Designing a nanobody against a (2Fe-2S) ferredoxin domain

The surface this nanobody covers is a helical face and the neighboring strands and loops of a (2Fe-2S) ferredoxin domain-containing protein from Eubacteriales. It mixes hydrophobic side chains, charged residues and accessible backbone. All structures and binding outcomes here are computed predictions, with nothing measured in the laboratory.

Target sequence: MIISICVGSSCHLKGARRVVEQLQPLIAQTDANIELGGCFCLNNCTEGVCVKLDGELFSLQPEDVQQFFETEILRRLSPT

Starting nanobody: QVQLQESGGGLVQAGGSLRLSCAASGSISIFLESDWDRQAPGKQRELVATIDSDGITYYADSVKGRFTISRDNAKNTVYLQMNSLKPEDTAVYYCNAFIETKHGRLRVYWGQGTQVTVSS

Computed backbone of the complex, before any changes:
């Protein structure tokens, strides 16, 4: 599983860092191979941190990362 | 594997200068953002300075005009130039970095800290 996080805007880069900083320990608690990848959006991360997972786009605030992990990431680990 | 190594701390008299270094070893592509934090005994850790991949900087009000953060991409090193040092600048200074590796992976790394002591 690869989770792509937008790092293309310097004004939102601190948000992307906060997302990665929270996801690193959560991922480490799983047995799954989950990788965090960077991407450069076309400079339109105006509503939060853009995250791509399984071809779906999400817009996250850093405070939403725990819920995103529980609702989107863990759900995708369980089905198989 | 990336590791951050701080250096340049020590004992200095008030009004003096120090330059801290934070060198990254390993296969990095870019520093997306690098910070210097500090923590004095009995106090909370505070952000001192930030530099991003475009070279845009931020400084805490307590150090603005005295400290300068910079980066040398050829050496994969971030610096904190500390001038006009005061006893209240005494703390352990921590480097941390948000990086992209050569394989496109995102990681946050923390250094182990370097002591700065400013005597009156």
């Amino acid at each position: 599983m690869i989770i792509s996080i937008c790092v293309g805007s310097s004004c939102h880069l601190k948000g992307a860092r906060r997302v990665v900083e929270q996801l690193q320990p959560l991922i480490a608690q799983t047995d799954a191979n989950i990788e965090l990848g960077g991407c450069f959006c076309l400079n339109n991360c105006t509503e939060g941190v853009c995250v791509k997972l399984d071809g779906e786009l999400f817009s996250l605030q850093p405070e939403d990362v725990q819920q995103f992990f529980e609702t989107e990431i863990l759900r995708r680990l369980s089905p198989t | 594997q990336v590791q951050l190594q701080e250096s340049g701390g020590g004992l200095v008299q008030a009004g003096g200068s120090l330059r801290l270094s934070c060198a990254a070893s390993g296969s990095i592509s870019i520093f997306l953002e690098s910070d210097w934090d500090r923590q004095a005994p009995g106090k909370q850790r505070e952000l001192v300075a930030t530099i991003d991949s475009d070279g845009i900087t931020y400084y805490a009000d307590s150090v603005k005009g005295r400290f300068t953060i910079s980066r040398d991409n050829a050496k994969n090193t971030v610096y904190l130039q500390m001038n006009s040092l005061k006893p209240e600048d005494t703390a352990v200074y921590y480097c941390n970095a948000f990086i992209e590796t050569k394989h496109g992976r995102l990681r946050v790394y923390w250094g182990q800290g370097t002591q700065v002591t400013v005597s009156s």

Numbering is sequential along each chain, and substitutions always refer to the binder. At the start, CDR3 supplies most of the interface: F98 and L106 lie against hydrophobic target residues, while G104 and L106 hydrogen-bond backbone to backbone with target G38 and L36. In CDR1, E33 and D35 form salt bridges with target R17. Each design is built on the best design so far and compared with it.

Should D35N+E100M go into affinity maturation? Yes, it is predicted to boost binding, and both substitutions are kept. In CDR1, N35 gives up the salt bridge and only grazes target R17. In CDR3, E100 had no steady contact, whereas M100 rests on target G38 and F40. Methionine plausibly suits that nonpolar patch, though neither substitution is tested alone.

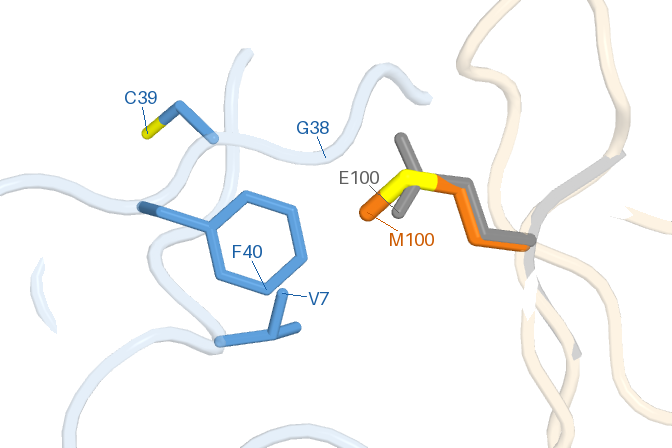
E100M beside target V7, G38, C39 and F40, with the old side chain gray, the new one orange and target residues blue. Throughout, dashed lines are the polar contacts of just the one model drawn; only those that persist from model to model count as bonds in the text.

Does L106V hurt binding? No, predicted binding is essentially unchanged, and leucine stays. The shorter valine loses target I5, V7 and V20 but keeps the backbone bond to L36 and lies against L36, G37 and G38. Elsewhere, binder N96 loses its hydrogen bond to target R17, while binder E33 and W110 gain packing on R17 and E21, perhaps compensating.

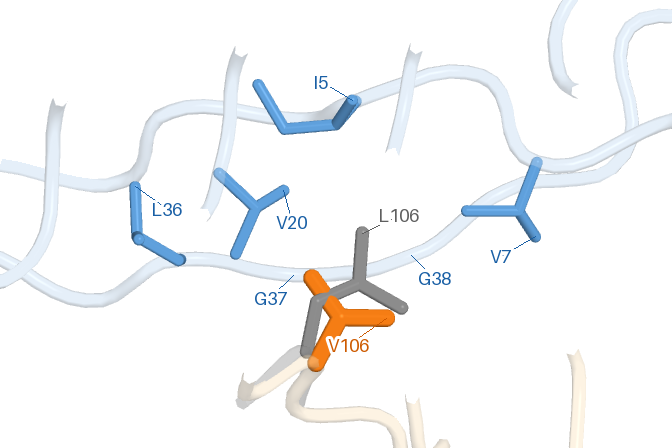
L106V with target I5, V7, V20, L36, G37 and G38.

Is N35Y+G104S+L106H predicted to improve on the best design so far? No, it is a large step backward. The model cannot place this binder reliably, so its contacts are unknown. A polar histidine may sit poorly where leucine met target I5, V7 and V20, but the other substitutions could also be responsible.

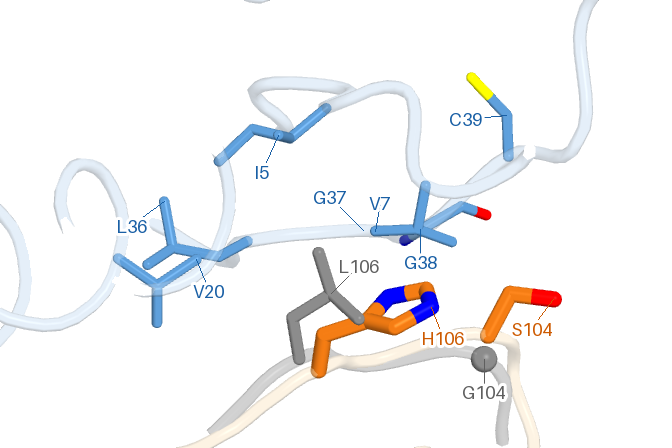
L106H and G104S, laid onto the earlier design's pose, with target V7, V20, L36 and G38.

Should F98Y be carried forward? No, it is expected to undermine binding. F98 contacts target V7, L13, A16, R17 and V20, and with tyrosine no dependable pose emerges. The only addition is a hydroxyl, which suggests that this largely hydrophobic site lacks room or a partner for it.

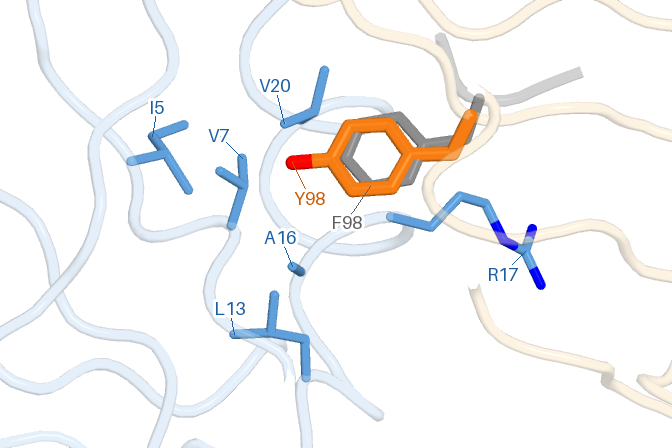
F98Y among target I5, V7, L13, A16, R17 and V20.

Does R107K weaken binding? No, the prediction is about the same, so arginine remains. Both residues merely brush target V20 and Q24, so this CDR3 swap preserves the charge and has little contact to disturb.

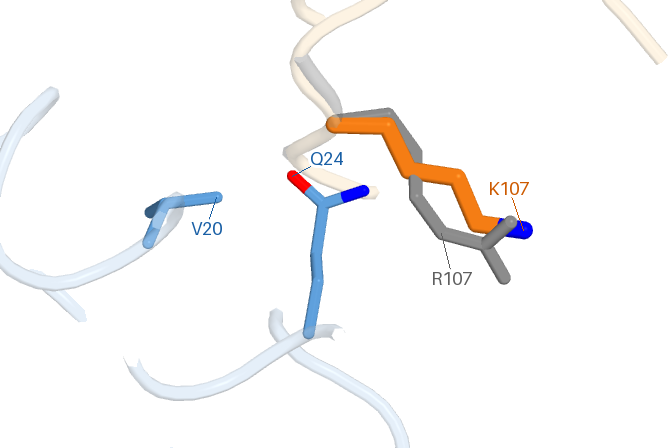
R107K near target V20 and Q24.

Is R105K a predicted improvement? No, it is roughly equal and is not adopted. Like arginine, lysine lies against target E35 and forms a salt bridge with it. Either long, positive side chain appears to serve.

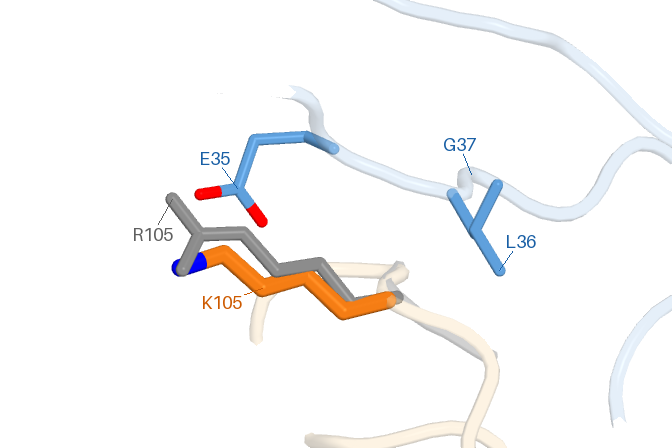
R105K beside target E35, L36 and G37.

Does F98I+M100I+V108I belong in the next round? No, it is predicted to reduce binding, and the pose becomes uncertain. The original residues cover the target's helix, through F98 and V108, and its G38 and F40, through M100. Isoleucine is hydrophobic too, but its branching close to the backbone may fit one or more of these places poorly.

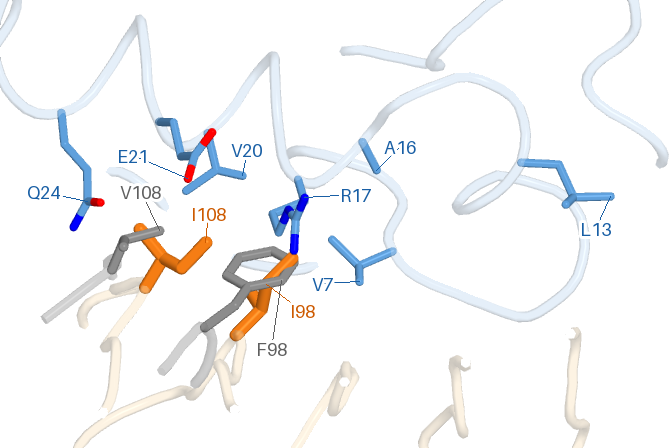
V108I and F98I with target V7, L13, A16, R17, V20, E21 and Q24.

Does R107G harm binding? No, it helps in the prediction and joins the best design so far. Glycine, like arginine, has only marginal contact with target V20 and Q24, and binder R105 actually loses its packing on target E35 while keeping the salt bridge. The contacts do not explain the gain, although glycine may let the loop bend more comfortably.

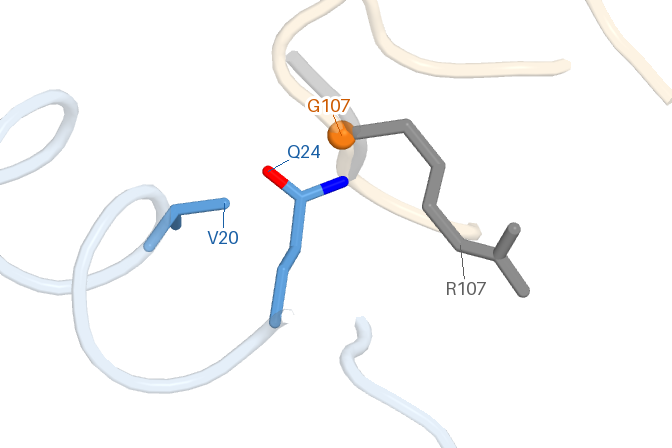
R107G near target V20 and Q24.

Is R105Y+L106Y expected to do better than the best design so far? No, it does far worse. Y105 touches target E35 but cannot form a salt bridge. Y106 retains leucine's contacts, yet binder M100 loses target G38 and F40. The missing charge, a loop displaced by bulky rings, or both could account for the drop.

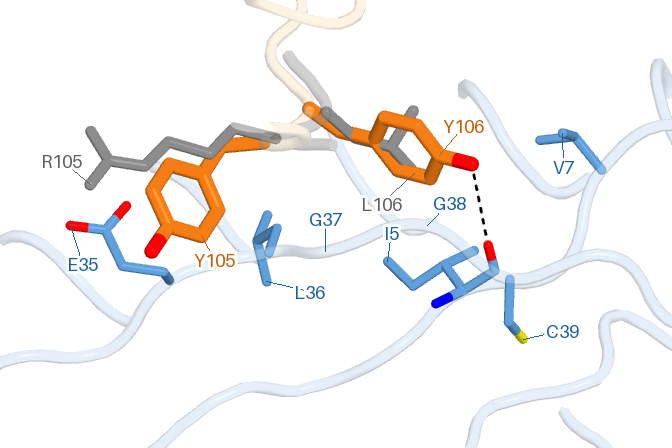
L106Y and R105Y with target I5, V7, E35, L36 and G38.

Should G104T be taken into maturation? It is optional, since predicted binding seems unaffected, and glycine stays for now. The hydrogen bond to target G38 survives. It involves only backbone atoms, which probably explains why a side chain can be added here.

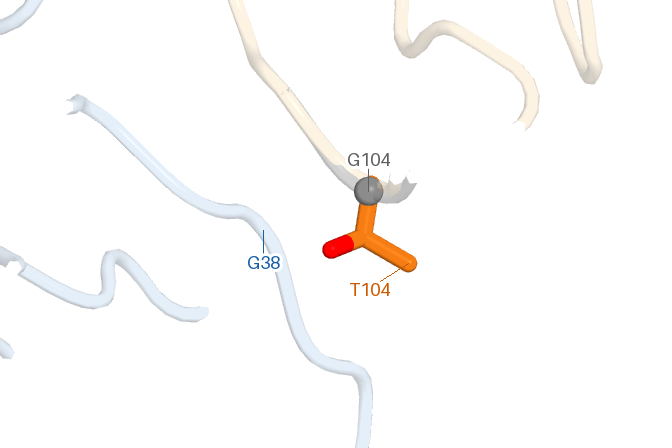
G104T beside target G38.

Does S29R+F31I+L32F+G104D hurt binding? No, it is predicted to help, and the whole set is kept. In CDR1, the larger F32 reaches target L13 as well as the V7 that leucine touched. R29 now grazes target F40, and the unchanged binder I30 settles against it, while position 31 still has no steady contact. D104 preserves the backbone bond to target G38. Broader hydrophobic coverage is a plausible reason, but no single substitution can be credited.

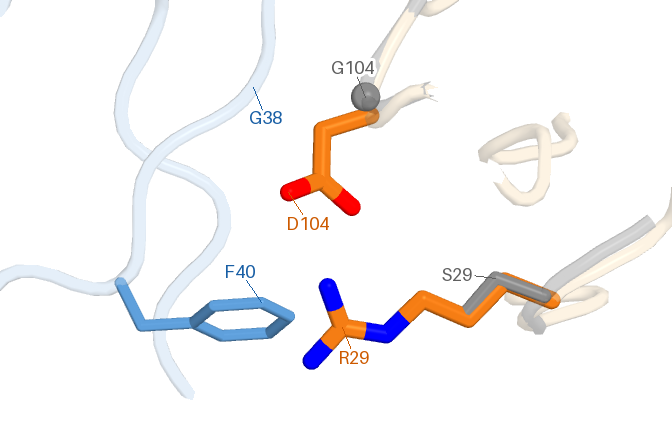
G104D and S29R with target G38 and F40.

Does F98V+L106I come out ahead in the prediction? No, it falls far behind. V98 touches only target R17, losing A16 and V20. I106 keeps its backbone bond and gains packing on target L36 but loses V7 and G38. Binder F32 leaves target L13, M100 leaves F40, and E33 loses its salt bridge to R17. New contacts, including a salt bridge from binder D37 to R17, apparently cannot make up for the thinner hydrophobic core.

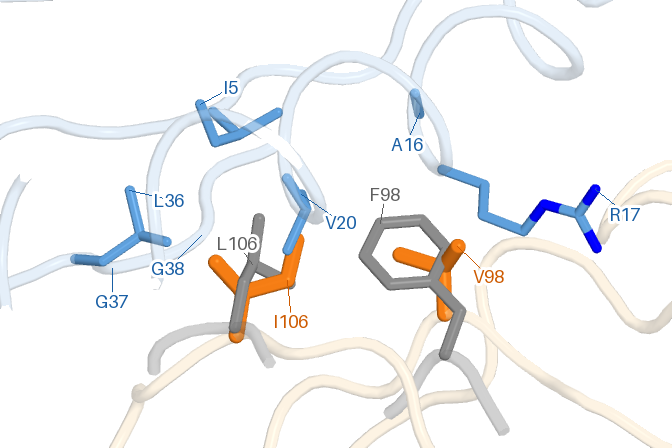
L106I and F98V with target I5, A16, R17, V20, L36, G37 and G38.

Should F32Y+E33A+F98W+L106F be carried forward? No, it is predicted to undermine binding severely, and no reliable pose is found. Alanine cannot make E33's salt bridges to target K14 and R17. The other substitutions all enlarge residues around the target's hydrophobic patch and may overcrowd it, but their effects cannot be separated.

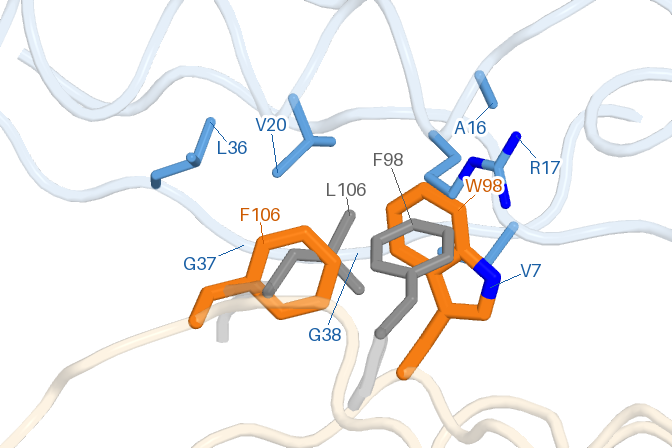
L106F and F98W with target V7, A16, R17, V20, L36, G37 and G38.

Does E33D cost any binding? No, the computed result is essentially unchanged, and glutamate is retained. The shorter aspartate keeps the salt bridge to target R17 and loses the one to K14, suggesting that the K14 contact is dispensable.

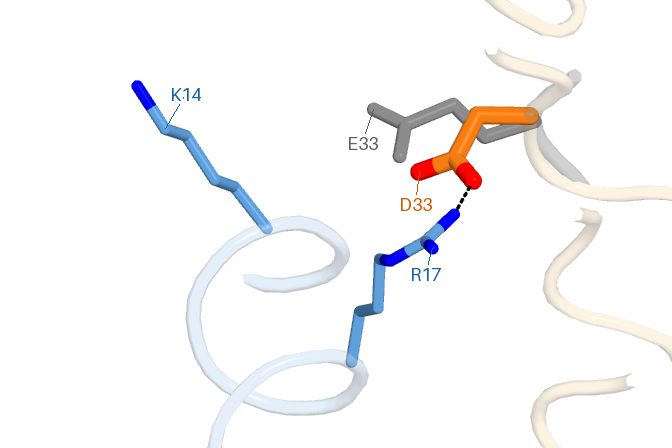
E33D beside target K14 and R17.

Is F32R+N35K+F98M+D104L a predicted advance? No, it is a large setback, with no trustworthy pose. It removes the aromatic rings that covered target V7, L13, A16 and V20, and introduces positive charges near target R17. Lost packing and repulsion are both plausible, while the role of L104 is unknown.

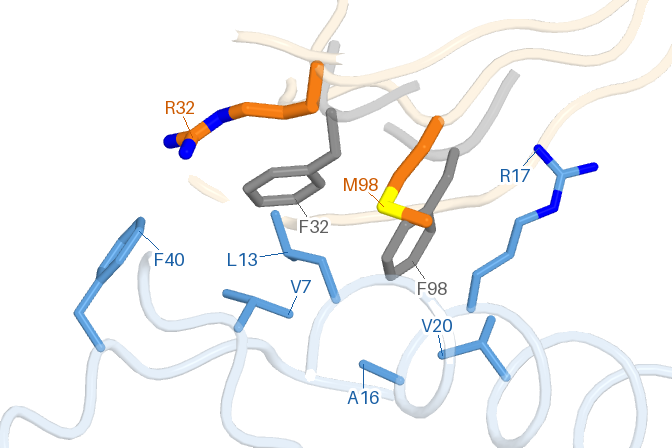
F98M and F32R, laid onto the earlier design's pose, with target V7, L13, R17, V20 and F40.

Should G55L+Y58D+T101N go into affinity maturation? Yes, it is predicted to boost binding and is kept. Positions 55 and 58 in CDR2 and 101 in CDR3 make no steady target contact before or after, so the contacts leave this gain unexplained.

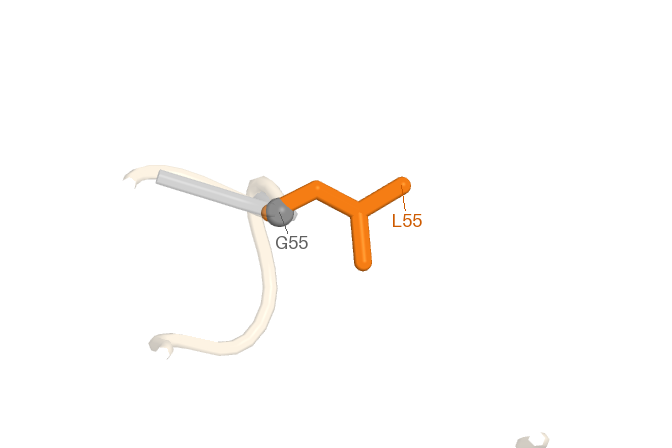
G55L, with no target residue close enough to be drawn.

The best design overall therefore carries S29R+F31I+L32F+D35N+G55L+Y58D+E100M+T101N+G104D+R107G. Its predicted binding is far better than that of the starting nanobody, with moderate confidence in the modelled interface.

Final nanobody: QVQLQESGGGLVQAGGSLRLSCAASGSIRIIFESNWDRQAPGKQRELVATIDSDLITDYADSVKGRFTISRDNAKNTVYLQMNSLKPEDTAVYYCNAFIMNKHDRLGVYWGQGTQVTVSS

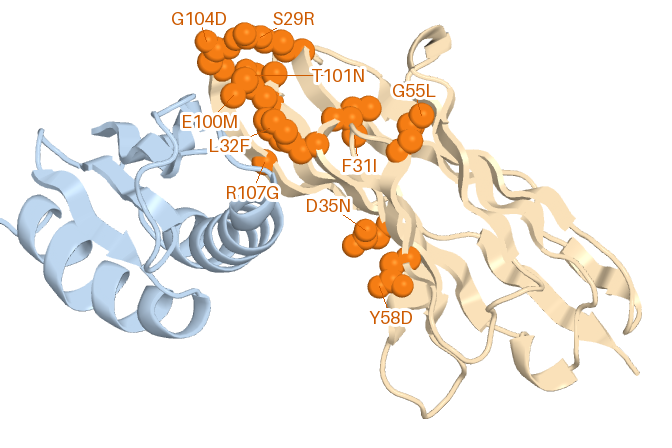
The final complex, with the target pale blue, the binder pale orange and side chains that differ from the start as orange spheres.

What does this target want from a binder? The predictions favor a closely fitted hydrophobic center. Binder F98 covers target V7, A16, R17 and V20, and every design replacing it fares worse, although only tyrosine is tried alone. L106 lies against target I5, V7 and V20, with valine a tolerated alternative. Around them, F32 covers target V7 and L13, I30 and M100 meet F40, and V108 rests on the helix and hydrogen-bonds through its backbone to Q24.

At the edges, the predictions favor an acidic residue at binder position 33 facing target R17, which N96 also hydrogen-bonds, and arginine or lysine at 105 facing target E35. Positions 104 and 106 should preserve their backbone bonds to target G38 and L36, with glycine, threonine or aspartate accommodated at 104 and glycine preferred at 107. Avoid tyrosine at 98. On the less certain evidence of combined substitutions, also avoid other replacements at 98, rings or isoleucine at 106, loss of the charges at 33 and 105, and new positive charges near target R17.